# Side-chain changes in an antibody Fv against RusA

The target is endodeoxyribonuclease RusA.

Target sequence: MAKIWKYTIDLPPMGTPRPRTRRLDDGRTITYYDRAYSEYLDAIQARLIRDKAINDDFFDVVNTELGVKAEVMFYVQAPRSQNRLKKLTRTTAPDIDNLLKAVLDGIFRGLEVKDSRIAMVSMAKFQEIDNPRTEIVLRGIE

Starting Fv, numbered sequentially along each chain: VH: QVQLVQSGAEVKKPGASVKVSCKAFGYTFTDELIHWVRQAPGQGLEWVGWINPEYGFTNYAQKFQGRVTMTRDTSISTAYMELSRLRSDDTAVYYCARENVDLQALDIWGQGTMVTVSS VL: DIQMTQSPSSVSASVGDRVTIACRASESISYSLNWYQQRPGKAPQLLIYAASMLHSGVPSRFSGSGSGTDFTLTINSLQPEDFATYYCQQDKRSPLTFGGGTKLEIK

Modelled complex:
């Protein structure tokens, strides 16, 4: 049986920013992320819950003995003034590794299973005007 | 100097729309968030929403969901808030404010834009 | 939504007085609390972030304290320019919410 999980995140792709730290007057140091990033992860999680996407098929894939291959397509928002660039590969920021980390952080957030189960990755980054999104396929490695 | 400069006052009839602009100076526009906060005459501050200028990601207060649209044009460092289907209780000063991501606070505010909705 | 309750709604004081303004959150917001000053006819200005951190250029007579649900803004030795309205605001999660404000008036 082929073990595949597919999902589309219907949000403009966002990359993981650097974590930030701040020292409080009481001597504590706190670590945090930008509000936009935290809420992007919340929005991913809310979509996964709404669509019941973290299901038996998901766990069958991610618990495959040899691990998981992730195949990810990023359709990064570009301004309408750059319409001639839509559907072309994107060669500017954000960095594709930051995009991948953000999506994986969102999907695996709060789960006992970790994104360390992902042993192989294939990904691409494109310009998009009207339909910014992330398309994800997780495949059990056999 | 770091500042936000907003468009001028607007007078509108009920049912119309308004679009307020907010131009940023003195910092990298895409590095920080832009919030919109309104204040009805004699009243407190009410959060409308925010936009991430880099990615275009937005979050709106539920009260305004379906009536507000926040956009930006990064080529001119300008954010916009459009509010549709105006009613008299939308009469307020509308502020744009930068959230400094290191502070997680609104450290720079525009001068405000008075929007008056009257029949 | 996280509700912010400020007290008092107004206070009268004299130049040189010490004033304390309270802000209470409906649930724990840890240190995610900011204070703003609004002078009449002007936009708000940031005073305090992260409950107790003084914003650049804010006089040291202003201080903030508290964590969790109960927060305090203190102004030592009031000056004429401090007569304004003060707002607390939580930044723990959206929707961001403000307290109702405290108007500080000259006695």
């Amino acid at each position: 049986m082929a073990k595949i999980w597919k999902y589309t995140i219907d949000l403009p792709p966002m990359g993981t920013p650097r974590p930030r730290t701040r020292r409080l007057d009481d001597g504590r140091t706190i670590t945090y992320y930008d509000r936009a990033y935290s809420e992007y992860l919340d929005a991913i999680q809310a979509r996964l819950i709404r669509d019941k996407a973290i299901n038996d098929d998901f766990f069958d894939v991610v618990n495959t003995e040899l691990g998981v291959k992730a195949e990810v397509m990023f359709y990064v928002q570009a301004p309408r003034s750059q319409n001639r660039l839509k559907k072309l590969t994107r060669t500017t920021a954000p960095d594709i590794d930051n995009l991948l980390k953000a999506v994986l952080d969102g999907i695996f957030r709060g789960l006992e299973v970790k994104d360390s189960r992902i042993a192989m990755v294939s990904m691409a980054k494109f310009q998009e005007i009207d339909n910014p999104r992330t398309e994800i396929v997780l495949r059990g490695i056999e | 100097q770091v500042q936000l400069v907003q468009s001028g006052a607007e007078v509108k009839k009920p049912g119309a729309s308004v679009k307020v602009s907010c131009k940023a100076f003195g910092y990298t526009f895409t590095d920080e968030l832009i919030h919109w906060v309104r204040q009805a005459p004699g009243q407190g501050l009410e959060w409308v929403g925010w936009i991430n200028p880099e990615y275009g990601f937005t979050n709106y207060a539920q009260k305004f969901q379906g009536r507000v649209t926040m956009t930006r044009d990064t080529s001119i460092s300008t954010a916009y808030m459009e509010l549709s289907r105006l009613r008299s209780d939308d009469t307020a000063v509308y502020y744009c404010a930068r959230e400094n991501v290191d502070l997680q606070a609104l450290d720079i505010w525009g001068q405000g834009t008075m929007v008056t909705v009257s029949s | 939504d996280i509700q912010m309750t400020q007290s008092p709604s107004s206070v009268s004081a004299s130049v040189g007085d010490r004033v304390t303004i309270a802000c209470r959150a409906s649930e724990s917001i840890s240190y995610s609390l900011n204070w703003y000053q609004q002078r009449p006819g002007k936009a708000p200005q940031l005073l305090i972030y992260a409950a107790s951190m003084l914003h650049s250029g804010v006089p040291s007579r202003f201080s903030g304290s508290g964590s969790g649900t109960d927060f305090t803004l203190t102004i030592n030795s009031l000056q004429p320019e401090d007569f304004a309205t003060y707002y607390c605001q939580q930044d723990k999660r959206s929707p961001l919410t403000f307290g109702g404000g405290t108007k500080l008036e000259i006695k």

All structures here are computed, and every outcome comes from comparing predicted interfaces rather than from measurement.

## VH Y55W

VH Y55, in CDR-H2, lies against RusA P13, M14 and P94 and hydrogen-bonds to the backbone of RusA G15. Per the model, tryptophan here probably lowers affinity sharply, and the starting design remains the running best. The mutant cannot be placed reliably on the target. The larger indole, which also lacks the hydroxyl, may not fit where the phenol does.

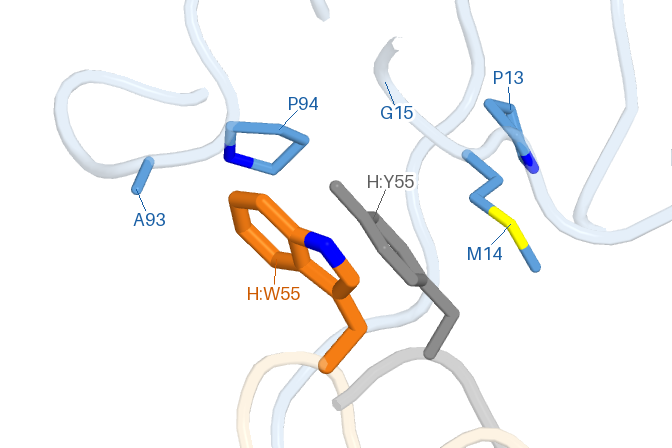
VH Y55W beside RusA P13, M14, G15 and P94, with the old side chain gray, the new one orange and the target residues blue. Throughout, dashed lines are the polar contacts of just the one model drawn; the description keeps to bonds found in a majority of the models.

## VH Y55F + F57N

This mutant removes the hydroxyl of VH Y55 and puts an amide in place of VH F57, whose ring touches RusA L11, M14, E39 and Y40. The binder with both changes is predicted to underperform the running best by a wide margin, and neither is kept. Its binding geometry is uncertain, and the pair alone cannot show how much each change costs.

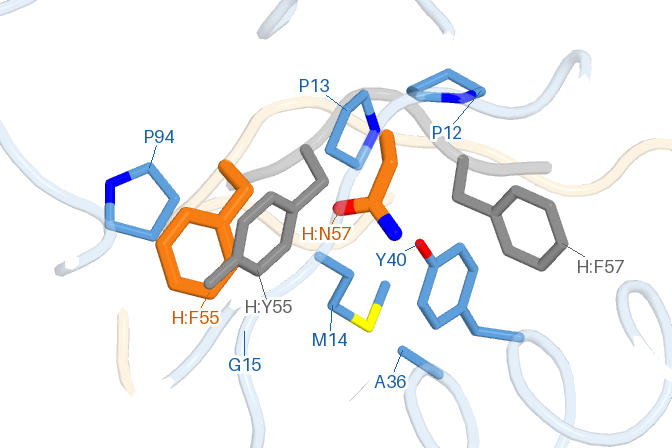
VH Y55F + F57N near RusA P13, M14, G15, Y40 and P94.

## VH L33N

VH L33, in CDR-H1, rests against A36 in a RusA helix. Introduced into the running best, asparagine produces a predicted gain in binding and is carried forward.

VH N33 hydrogen-bonds to RusA D34, just before the helix. An amide probably suits the neighborhood of this carboxylate better than a hydrocarbon of similar size. The gain comes despite the loss of the hydrogen bonds from VH Y55 to RusA G15 and from the VL S94 backbone to RusA E39.

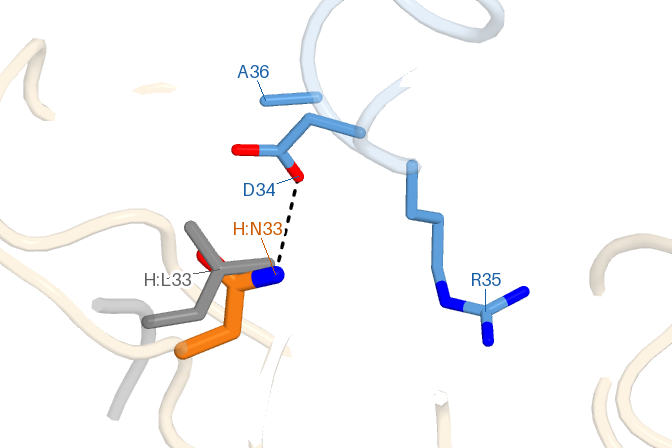
VH L33N with RusA D34, R35 and A36.

## VL A50E

VL A50, in CDR-L2, touches RusA R22, and glutamate brings a longer, negatively charged side chain to that spot. Per the model, the change probably weakens binding greatly, so alanine stays. No dependable complex emerges to explain why. The position may be too cramped for glutamate to profit from the nearby positive charge.

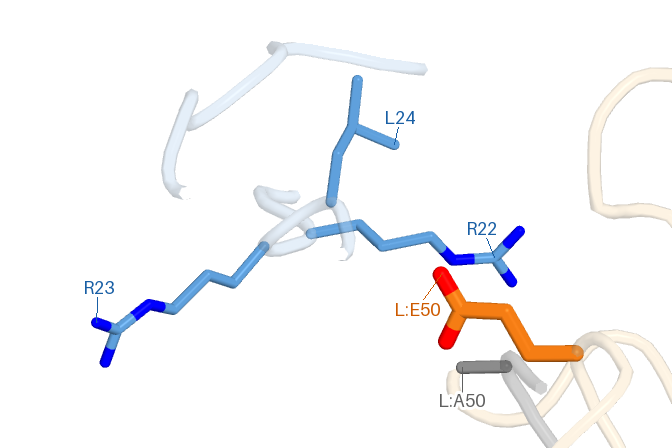
VL A50E beside RusA R22, R23 and L24.

## VH Y55F

In the running best, the only steady partner of VH Y55 is RusA M14. The binder with phenylalanine here is predicted to underperform the running best, and tyrosine is retained.

The new ring touches RusA M14 and P94, while VL Y31 loses contact with RusA R28. The hydroxyl appears useful, but it has no steady hydrogen bond to the target in this background, so the local contacts do not explain the result.

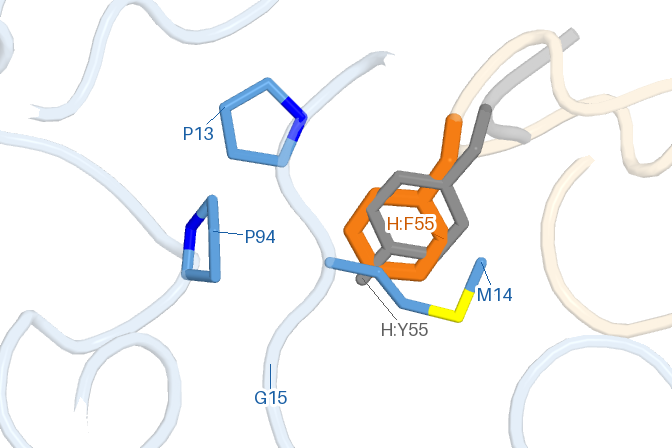
VH Y55F with RusA P13, M14, G15 and P94.

## VH E99Q + L103K

In CDR-H3, VH E99 forms a salt bridge with RusA R35, and VH L103 only grazes RusA R22. Introduced together into the running best, glutamine and lysine produce a large loss in predicted binding and are dropped.

The model finds no convincing arrangement for the complex. Removing an acid and adding a base could both be unfavorable opposite arginines, though their effects cannot be separated here.

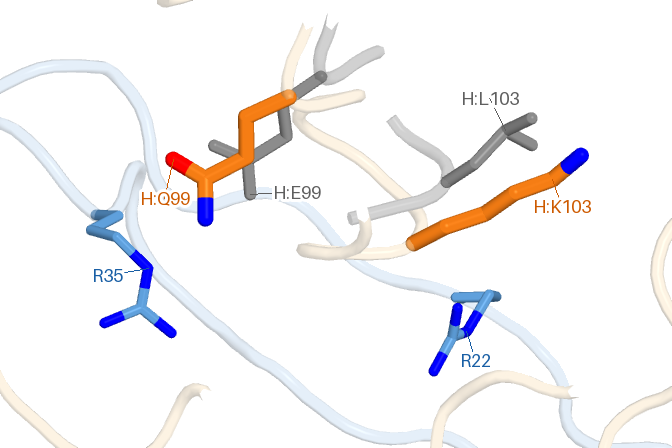
VH E99Q + L103K with RusA R22 and R35.

## VH Q104G

VH Q104, also in CDR-H3, lies against RusA Y32 and hydrogen-bonds to the backbone of RusA Y33. Per the model, glycine probably lowers affinity steeply, and the running best stands. The mutant's placement is unresolved, but glycine has no side chain to offer these residues and may also make the loop more flexible.

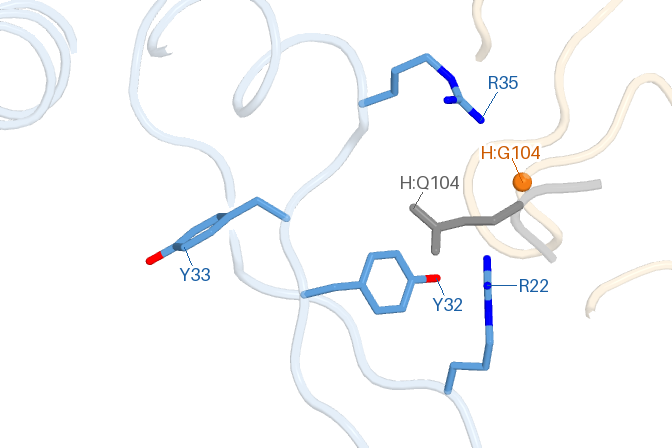
VH Q104G near RusA R22, Y32, Y33 and R35.

## VL D91E

VL D91, in CDR-L3, hydrogen-bonds through its backbone to RusA R35. The binder with glutamate here roughly matches the running best in predicted binding, so aspartate stays. VL E91 makes a salt bridge with the same arginine in place of the backbone bond, plausibly an exchange of similar value.

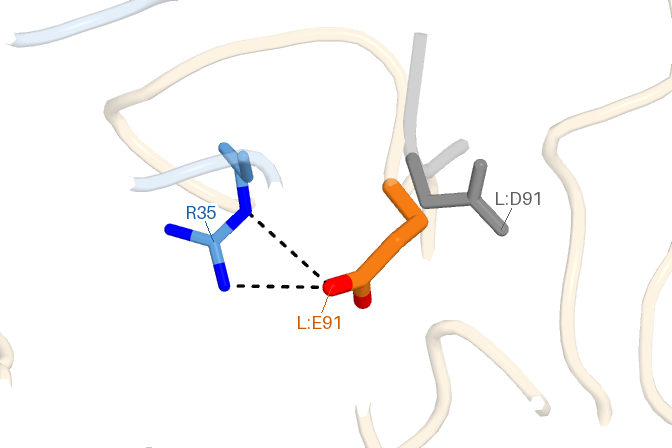
VL D91E beside RusA R35.

## VL S30D + M53F

VL S30, in CDR-L1, has no lasting contact with the target, and VL M53, in CDR-L2, only brushes RusA R23, L24 and D25. Introduced into the running best, aspartate and phenylalanine produce a computed gain in binding, and both are carried forward.

VL D30 forms a salt bridge with RusA R28, which gives up its contacts with VL Y31. VL F53 settles against RusA R22. An arginine can pair with a carboxylate or lie along an aromatic ring, so either change could contribute, and the gain belongs to the pair.

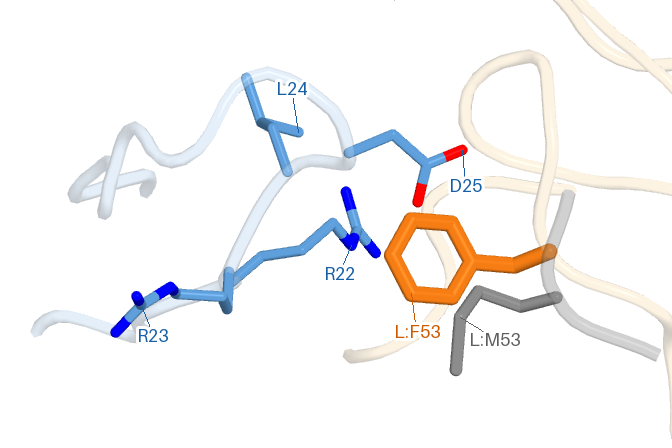
VL M53F with RusA R22, R23, L24 and D25.

## VH F57V

The ring of VH F57, in CDR-H2, now spans RusA L11, M14, E39, Y40 and A43. Per the model, valine probably boosts affinity, and this mutant becomes the running best.

VH V57 touches only RusA M14, so its own contacts do not account for the gain. A compact nonpolar side chain may let the loop seat more comfortably, and the neighboring VH Y55 does again reach RusA P94 and the G15 backbone.

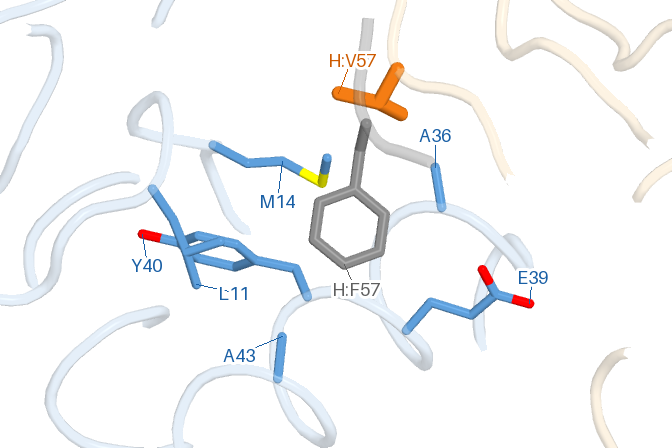
VH F57V among RusA L11, M14, E39, Y40 and A43.

## VH Y55R + D102G

VH Y55 touches RusA M14 and P94 and bonds to the G15 backbone. VH D102, in CDR-H3, forms salt bridges with RusA R18 and R20, while its backbone bonds to RusA R22 and Y32. The binder with arginine and glycine at these positions is predicted to fall far short of the running best and is set aside.

No trustworthy geometry results. Both changes make the binder more positive opposite a basic surface, a plausible cost that cannot be assigned to either alone.

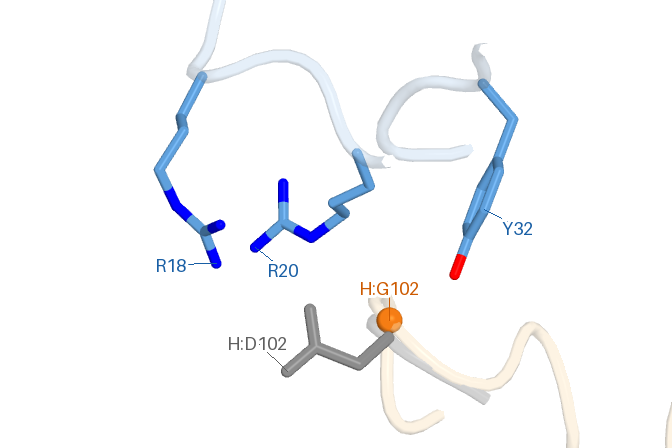
VH D102G, laid onto the earlier design's pose, with RusA R18, R20 and Y32.

## VH Y55F in the VH V57 background

This time phenylalanine replaces a VH Y55 that hydrogen-bonds to the RusA G15 backbone as well as touching RusA M14 and P94. Introduced into the running best, it produces a loss in modelled binding and is not kept.

VH F55 holds no steady contact, and VH V57 also parts from RusA M14. Since phenylalanine falls behind whether or not the parent shows the hydrogen bond, the hydroxyl may help position this loop in ways beyond that bond.

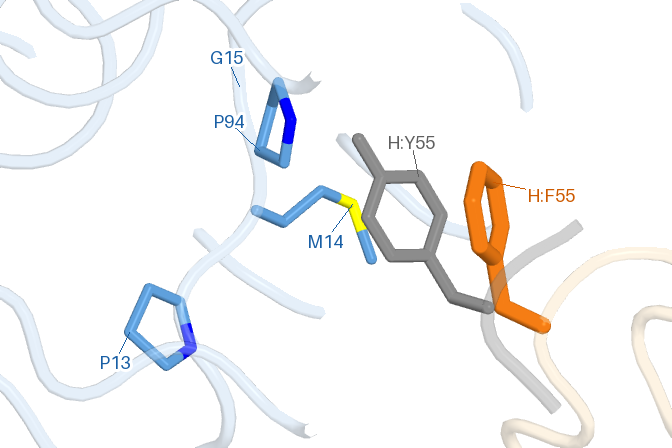
VH Y55F near RusA P13, M14, G15 and P94.

## VH N52D

VH N52, in CDR-H2, sits against RusA A36. Per the model, aspartate probably reduces affinity severely, so asparagine remains. The prediction settles on no clear binding mode. The two side chains are nearly the same shape, which points to charge: the acid may be repelled by nearby RusA D34.

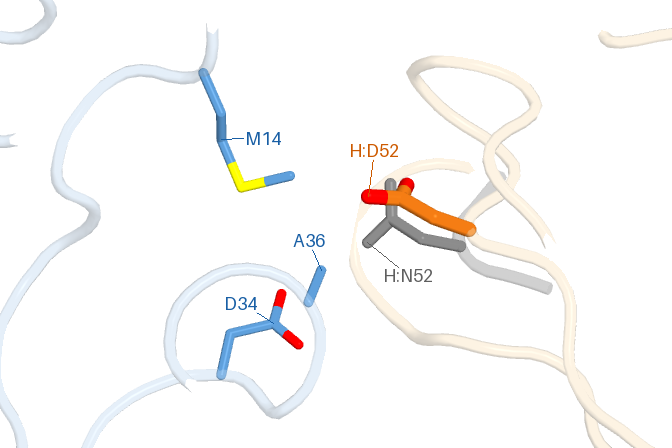
VH N52D, laid onto the earlier design's pose, with RusA M14, D34 and A36.

## VL D30N

VL D30 forms a salt bridge with RusA R28. The binder with the corresponding amide is expected to underperform the running best, and aspartate is kept.

VL N30 finds no stable partner, and elsewhere VH V57 loses touch with RusA M14. This suggests that the charge of VL D30 is useful in itself, while leaving the contribution of VL F53 unknown.

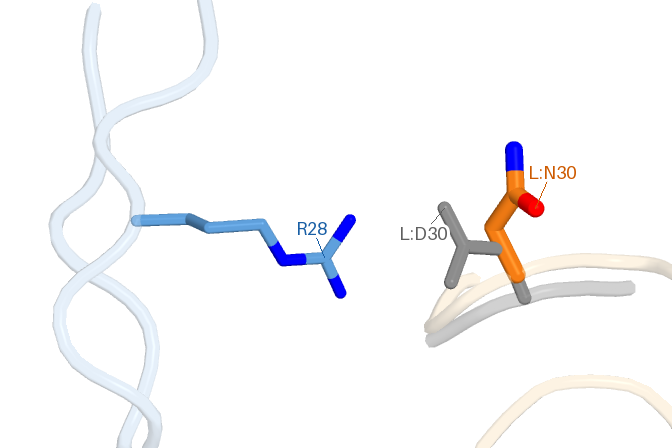
VL D30N beside RusA R28.

## VH E99Y

VH E99 lies along RusA R35 and pairs with its charge. Introduced into the running best, tyrosine produces a large predicted loss in binding and is rejected. The complex is too uncertain for its contacts to be read. A lost salt bridge would fit both this mutant and the earlier one containing VH E99Q, although the ring's bulk may add to the cost.

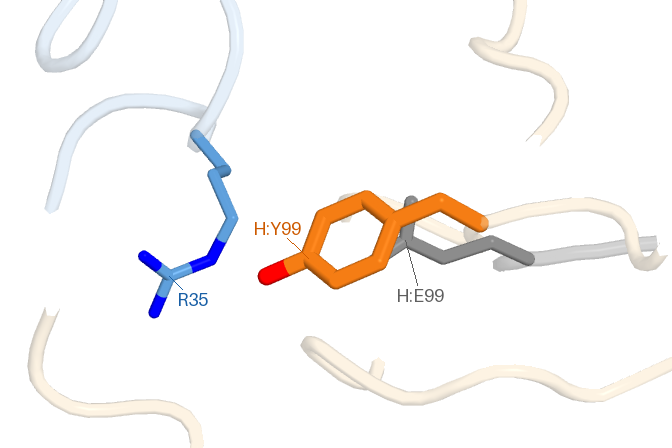
VH E99Y beside RusA R35.

## VH V101S

VH V101, in CDR-H3, nestles against RusA R20 and D34. Per the model, serine probably leaves affinity about the same, and valine stays. VH S101 hydrogen-bonds to RusA R20, which may make up for the lost nonpolar contact.

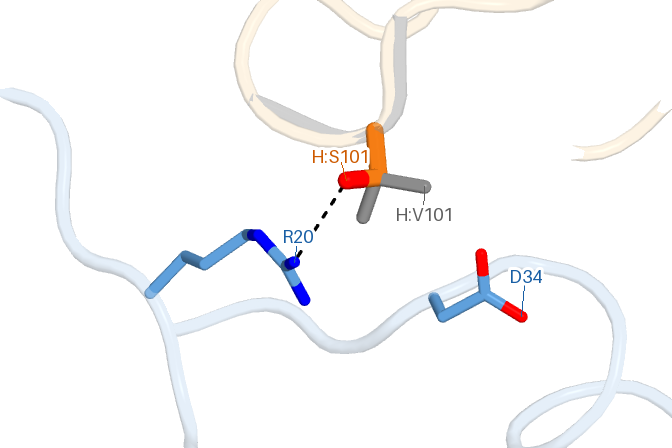
VH V101S with RusA R20 and D34.

## VL A50W

VL A50 still contacts only RusA R22. The binder with tryptophan here is predicted to underperform the running best, and the change is discarded.

The indole reaches RusA R22, L24, I30 and Y32, but the backbone hydrogen bond from VH L103 to RusA R22 disappears. Added bulk may disturb the fit of CDR-H3 against that arginine. A preference for a small residue would also explain the glutamate result.

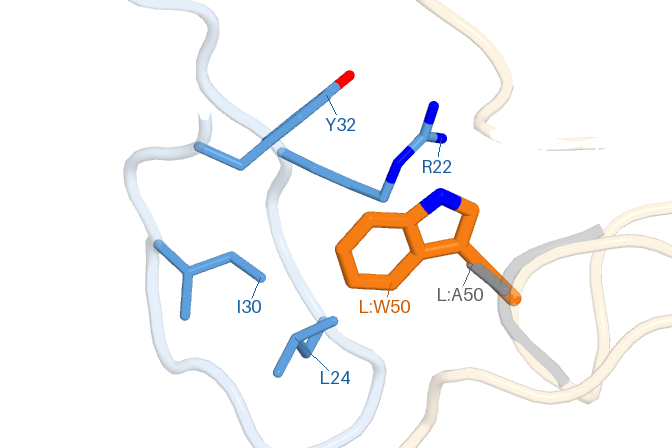
VL A50W among RusA R22, L24, I30 and Y32.

## VH L33N + F57V with VL S30D + M53F

The best design overall carries these four changes. It is predicted to bind far better than the starting Fv, and its interface is modelled with confidence.

Final sequence: VH: QVQLVQSGAEVKKPGASVKVSCKAFGYTFTDENIHWVRQAPGQGLEWVGWINPEYGVTNYAQKFQGRVTMTRDTSISTAYMELSRLRSDDTAVYYCARENVDLQALDIWGQGTMVTVSS VL: DIQMTQSPSSVSASVGDRVTIACRASESIDYSLNWYQQRPGKAPQLLIYAASFLHSGVPSRFSGSGSGTDFTLTINSLQPEDFATYYCQQDKRSPLTFGGGTKLEIK

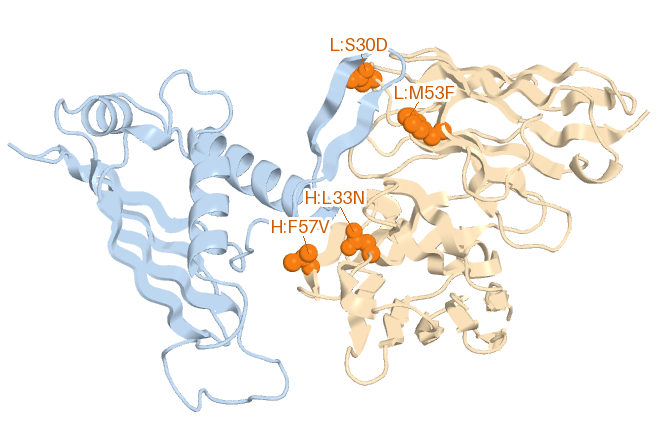
The whole final complex, with RusA pale blue, the binder pale orange and the side chains that differ from the start as orange spheres.

## What RusA wants from a binder

The predictions favor acids placed to meet particular target arginines: VH E99 with R35, VL D30 with R28, and VH D102 with R18 and R20. Single changes support the first two, whereas VH D102 is changed only as part of a pair. Near RusA D34 and A36, neutral amides are preferred, with asparagine outdoing leucine at VH 33 and aspartate at VH 52.

At the RusA loop around M14 and G15, the favored combination is tyrosine at VH 55, hydroxyl included, and a compact valine at VH 57. Glutamine at VH 104 engages RusA Y32 and Y33. Beside RusA R22, a small alanine suits VL 50, and phenylalanine fits at VL 53, though its separate benefit is untested. VH W50, VH N59 and VL S94 hydrogen-bond to RusA E39 but are never varied. There is some latitude at VL 91, for either acid, and at VH 101, for valine or serine.

The predictions disfavor removing the paired acids, enlarging VL A50, replacing VH Y55 or reducing VH Q104 to glycine. They also caution against adding an acid merely because an arginine is near, or bulk merely to touch more of the target: at both VH 57 and VL 50, a small side chain with fewer contacts fares better than an aromatic one with more.